Mutating a nanobody against the repressor MecI

A surface that mixes greasy side chains with charges and exposed backbone poses a chemical problem: a binder must cover the nonpolar parts without leaving polar groups buried and unpaired. This site on MecI, the bacterial methicillin resistance regulatory protein, is such a surface.

Target sequence: MEKELTKVELQLMNVLWDKEAAFVNDILEALPDPKPAYNTVSTFMRILVNKGFVDYKAMGKSHQYFPLVSREAYMDYFLSGVKNTFFRGSFQSMLSFFAKKENLSKKQMDELIALLNENKR

Starting nanobody: QVQLVESGGGLVQAGGSLRLSCAASRRIHRGYAIAWFRQAPGKEREFVAKIFIILDRTTYGDSVKGRFTISRDNAEYLVYLQMDSLKPEDTAVYYCAARRGVTNSNSESGYDYWGQGTQVTVSS

Structure prediction before any mutation:
């Protein structure tokens, strides 16, 4: 889907979300080795701009990129999709699955329940 | 810069329906959020609903969830608010607003473009 980020696009967005604003060189330095070429990152940043995930501010000859879609907004979209696809839209089913996987202690479960009651959903 | 014009307000009986439209002067950029806010007399402006164009995701205020639906046209010039099961407490001036960037906040802060508002009156 055009709304979903590819693996590479998500990696770049995570760097940008951490930095809030960045030039291509700043992004390159934050990427793990082996680093991609400058022009490769620049091309992906243009792709993200065209998709509407990123914008930029011209600062002389360089572009300072910043995210238009926040990490929280994308995460909410993506996790809602997971819930609907794998858990039939049931948050209870999703929570149960992860609680089983994490083998939560009574204390951890009580803390989670308290957090959920704070939000009252 | 974008100009927003609301339409479709009016007087309606409790339990009735109205559909509001928000027309943009140009195609709405994918990286924008479009929202409806409302302000009743003597009250603070409150969040009603928003749509993230790029993610095609909608969010609703608790008081309208299940009754109101926000949507957009495919040409990206219009955003609609379908209001069903209207109550007298829905009486307010309804504003369409746009912000650059998509965030989970429902605050009116960061919305740079606002329409003039359209009056909705729900009689008991």

All structures, and all verdicts on whether a mutation helped or hurt binding, came from computation rather than experiment. Numbering is sequential along each chain, not by an antibody scheme. Mutations were always in the nanobody, and each variant was compared with the parent sequence, the best design up to that point.

The first variant combined G31S, L55S and R57I. G31 had grazed target G52 and L68, L55 had rested on target F53, Y74 and Y77, and R57 had formed a salt bridge with target D76 while touching Y77. Predicted binding was greatly reduced. No reliable pose emerged, though lost packing and charge pairing were plausible causes.

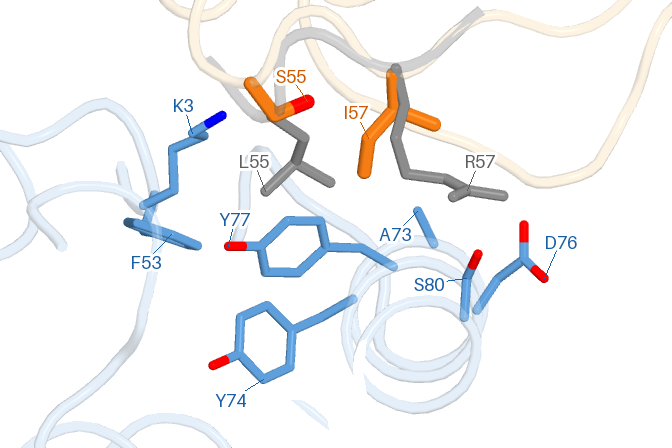
L55S and R57I on the parent's pose near target F53, D76 and Y77, with old side chains gray, new ones orange and target residues blue. Dashes in these pictures mark polar contacts in a single prediction; some don't hold up in repeat predictions, and the text doesn't count them.

L55Y alone changed the leucine lying against those three target aromatics. The variant ranked lower. It could not be placed with confidence, so crowding by the larger ring was only a guess.

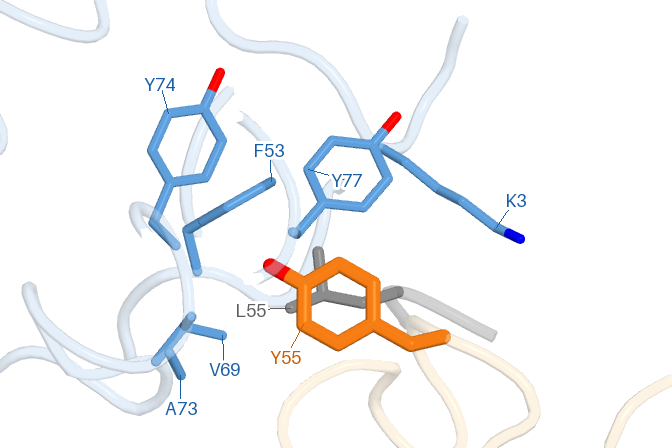
L55Y beside target F53, Y74 and Y77.

Next came I54M, D56L and V102N. I54 had contacted target G52, F53 and V69, D56 had brushed target K3, and V102 had touched target V69 and made backbone hydrogen bonds with L68 and S70. This design was predicted to bind more weakly, and its uncertain pose left the cause open.

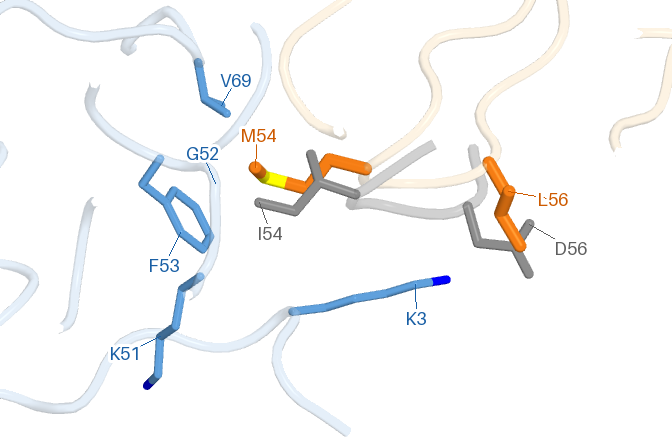
I54M and D56L near target K3, F53 and V69.

Y32N replaced a CDR1 tyrosine that had no consistent target contact. It was inferior by the score. No dependable pose was found, and the contacts offered no explanation.

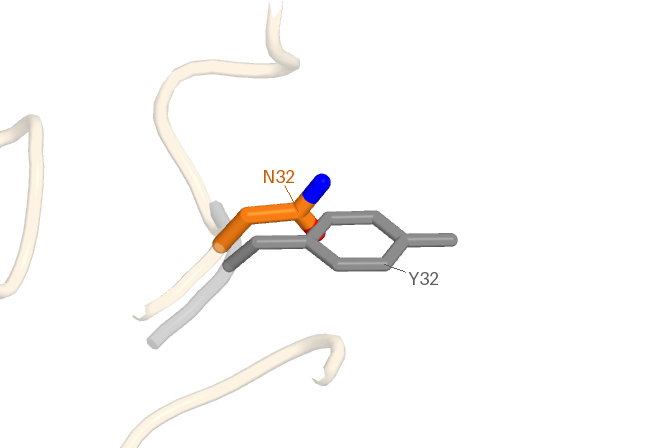
Y32N, with no target residue near enough to draw.

R57Y exchanged the arginine paired with target D76 for an aromatic residue. Predicted binding was greatly improved, and this became the parent sequence. Y57 hydrogen-bonded to target D76 and lay against D76, Y77 and S80, probably covering more of the helix while still giving the acid a partner. Elsewhere, binder F52 reached target A73 and binder D56 paired with target K3, while I54 left target V69.

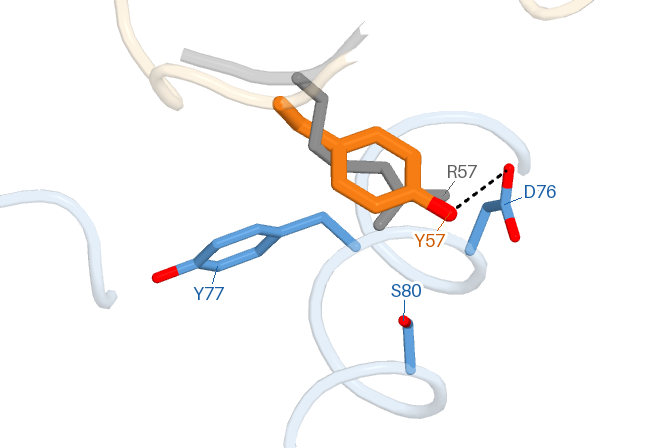
R57Y beside target D76, Y77 and S80.

F52E, I54T and T103Y followed. F52 had touched target A73, I54 had covered target G52 and F53, and T103 had skimmed target S70 and A73. The variant ranked higher, and all three were kept. In a shifted pose, E52 hydrogen-bonded to the backbone and side chain of target S70, T54 met target V69, and Y103 met target E20. L55 traded target F53 for K3, V69 and A73. Together these gains may have outweighed losing the D56 salt bridge and the Y57 hydrogen bond.

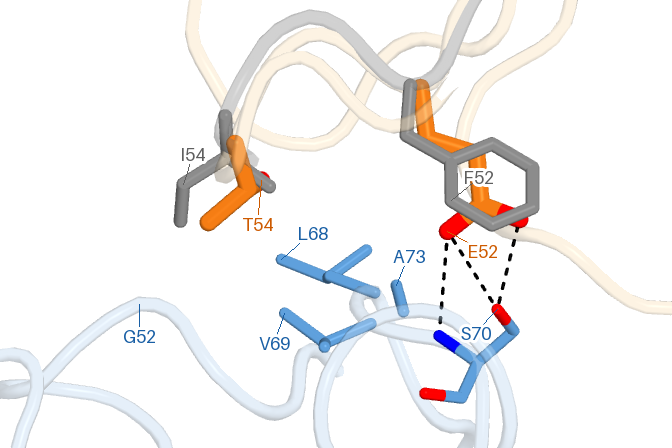
I54T and F52E near target V69, S70 and A73, with the old binder laid onto the new pose.

Y32N was then combined with T54K and N104K. Of the old residues, only T54 had a steady contact, with target V69. The result was predicted to bind more tightly and became the parent sequence. N32 hydrogen-bonded to the backbone of target L68, K54 bonded to that of target K51 while lying across F53 and V69, and K104 formed a salt bridge with target E20. Binder R100 and V102 gained bonds to the backbone of target Y56 and P67, respectively. Y32N had been unfavorable alone, so either the new setting suited it or its companions compensated.

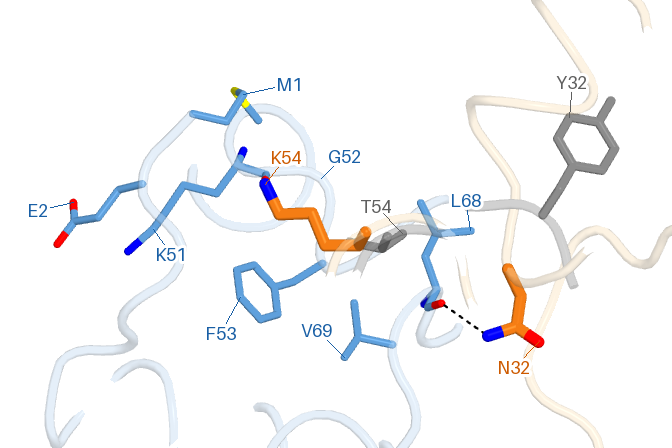
T54K and Y32N near target K51, F53, L68 and V69.

Another variant carried H29S, R30K and L55Y. H29 had no stable contact, R30 had grazed target L68, and L55 had nestled among target K3, V69, A73, Y74 and Y77. It ranked far lower. Y55 kept those neighbors and bonded to the backbone of target K3, but binder N32 and R100 lost their bonds to the target backbone. An added hydrogen bond apparently did not offset disturbance elsewhere.

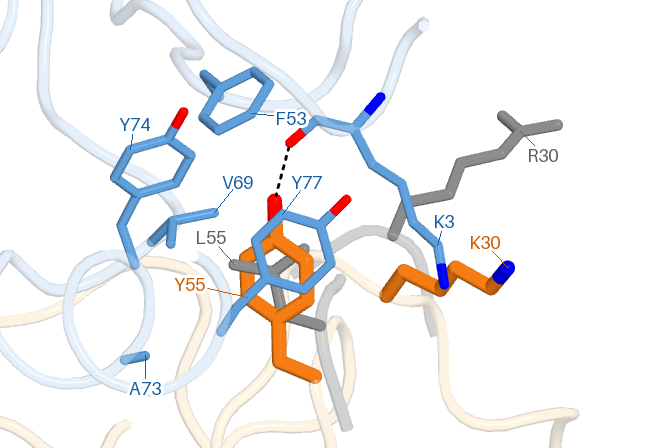
L55Y and R30K, with target K3, V69, Y74 and Y77.

R30K and L55Y were also tried with G101N, at a glycine lightly touching target F66 and P67. Predicted binding was sharply reduced. N101 contacted target F66, binder R100 lost that contact, and the same two backbone bonds disappeared. The bulky Y55 was a reasonable suspect, though not isolated here.

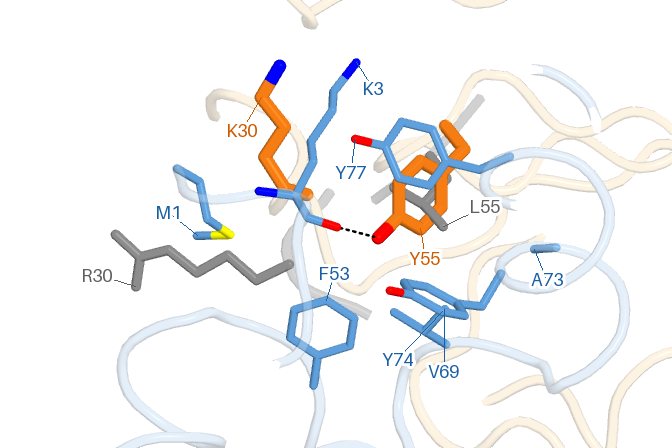
L55Y and R30K, with target M1, K3, F53 and Y77.

N32Y, T58V and G101M altered the asparagine bonded to target L68, a threonine without steady contacts, and that same glycine. The combination was inferior by the score. None of the new residues engaged MecI consistently, and R100 lost target Y56 and F66, suggesting that the added bulk cost contacts and returned none.

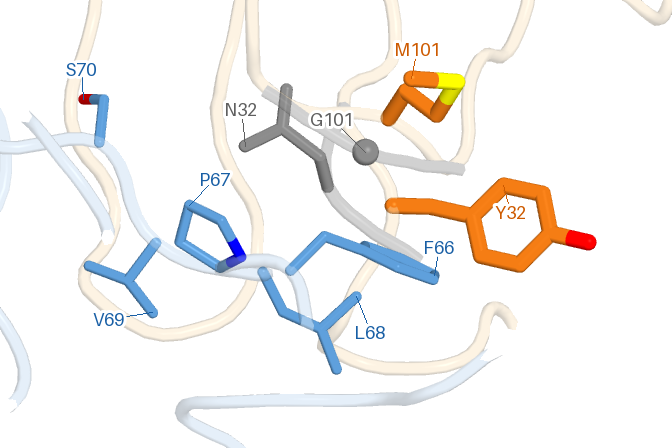
N32Y and G101M near target F66, P67 and L68.

G31N, T59A and R100K came next. G31 had brushed target L68, T59 had no regular partner, and R100 had engaged target D55, Y56 and F66. The variant was predicted to bind more weakly. K100 retained only the salt bridge to target D55, hinting that arginine offered more than charge. N31 leaned on target L68, while binder N32 and V102 lost their backbone bonds.

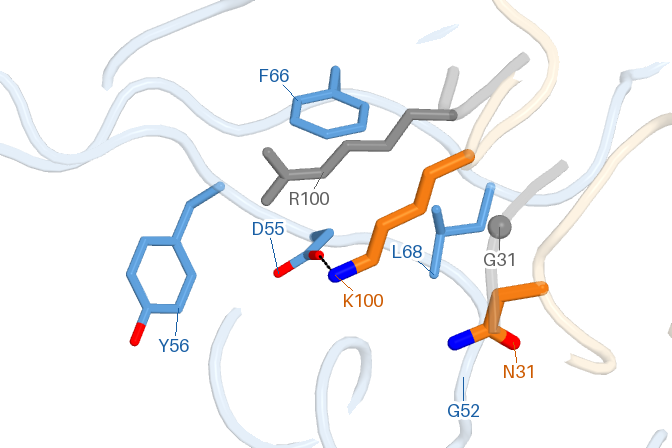
R100K and G31N near target D55, Y56, F66 and L68.

N32R, V102M and K104T replaced the partners of target L68, the target stretch from P67 to S70, and target E20, respectively. This design ranked lower. R32 and T104 found no lasting contacts, and M102 touched only target P67 and S70, without the backbone bond. Any of these losses could have mattered.

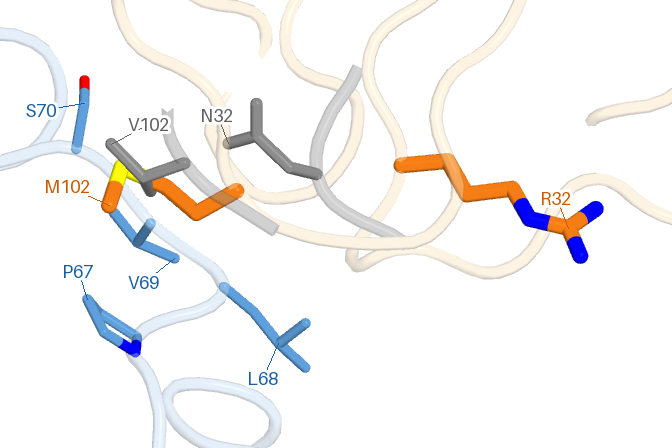
V102M and N32R along target P67, L68, V69 and S70.

R30I, K54R and L55V changed the arginine grazing target L68, the lysine bonded to target K51, and the leucine reaching target Y74 and Y77. Predicted binding was much reduced. The pose moved, leaving I30 without a steady partner, R54 on target M1 and V55 on target V69 alone. Valine may have been too short to fill the leucine's place.

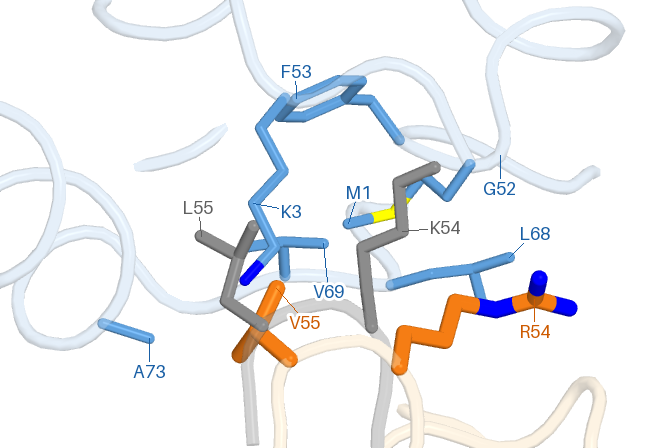
K54R and L55V near target M1, F53 and V69.

K54T by itself reverted the lysine spanning target K51, F53 and V69. It ranked lower. T54 reached only target V69, and R100 lost target Y56 and F66. This isolated the lysine's contribution, which probably came from a chain long enough to lie on nonpolar surface and also reach a backbone carbonyl.

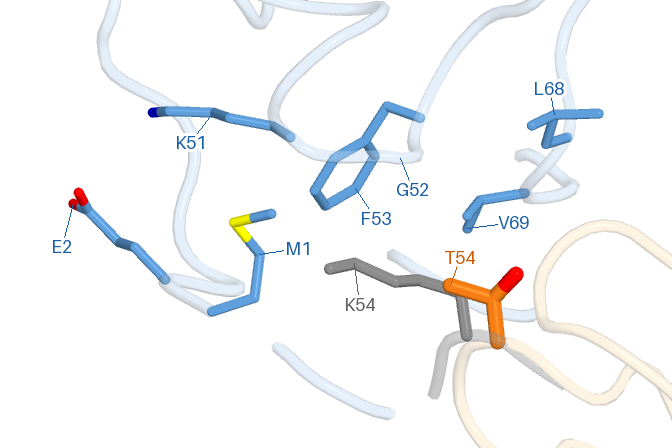
K54T beside target K51, F53 and V69.

L55T, T58P and K104N changed the leucine against the target helix, the unengaged threonine, and the lysine paired with target E20. The variant was far inferior by the score. In an altered pose, T55 kept only target V69 and A73, N104 merely skimmed target W17, R71 and E72, and binder N32 and K54 lost their backbone bonds. Reduced packing, the missing charge or a proline-constrained backbone could each have contributed.

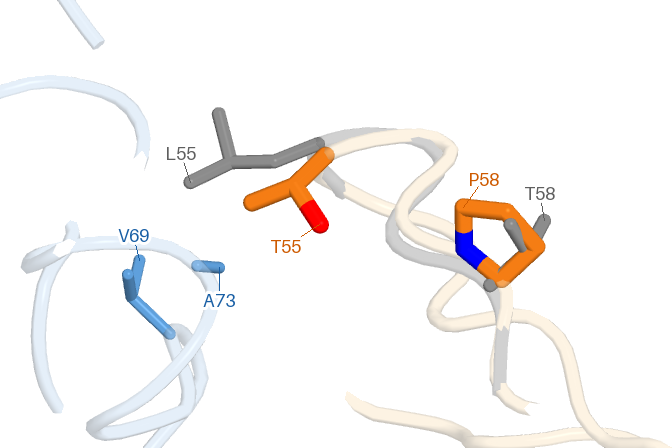
L55T and T58P near target V69 and A73, with the old binder laid onto the new pose.

The best design overall carried Y32N, F52E, I54K, R57Y, T103Y and N104K. It ranked far higher than the start, with a confidently predicted interface.

Final nanobody: QVQLVESGGGLVQAGGSLRLSCAASRRIHRGNAIAWFRQAPGKEREFVAKIEIKLDYTTYGDSVKGRFTISRDNAEYLVYLQMDSLKPEDTAVYYCAARRGVYKSNSESGYDYWGQGTQVTVSS

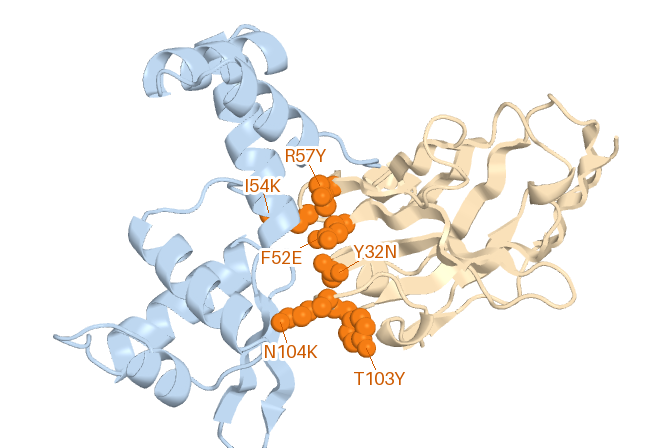
The final complex, with MecI pale blue, the nanobody pale orange and mutated side chains as orange spheres.

The predictions favored a snug nonpolar contact surrounded by polar partners. In CDR2, that meant leucine at 55, tyrosine at 57 against the target helix around D76, and lysine at 54 reaching the backbone of target K51, each supported by a single mutation. Evidence from combined mutations pointed to glutamate at 52 for target S70, asparagine at 32 for target L68, arginine at 100 for target D55 and Y56, valine at 102 along target P67 to S70, and lysine at 104 for target E20. The predictions argued against aromatic or shorter residues at 55 and, less directly, against enlarging binder G31 or G101 or giving up hydrogen bonds to the target backbone.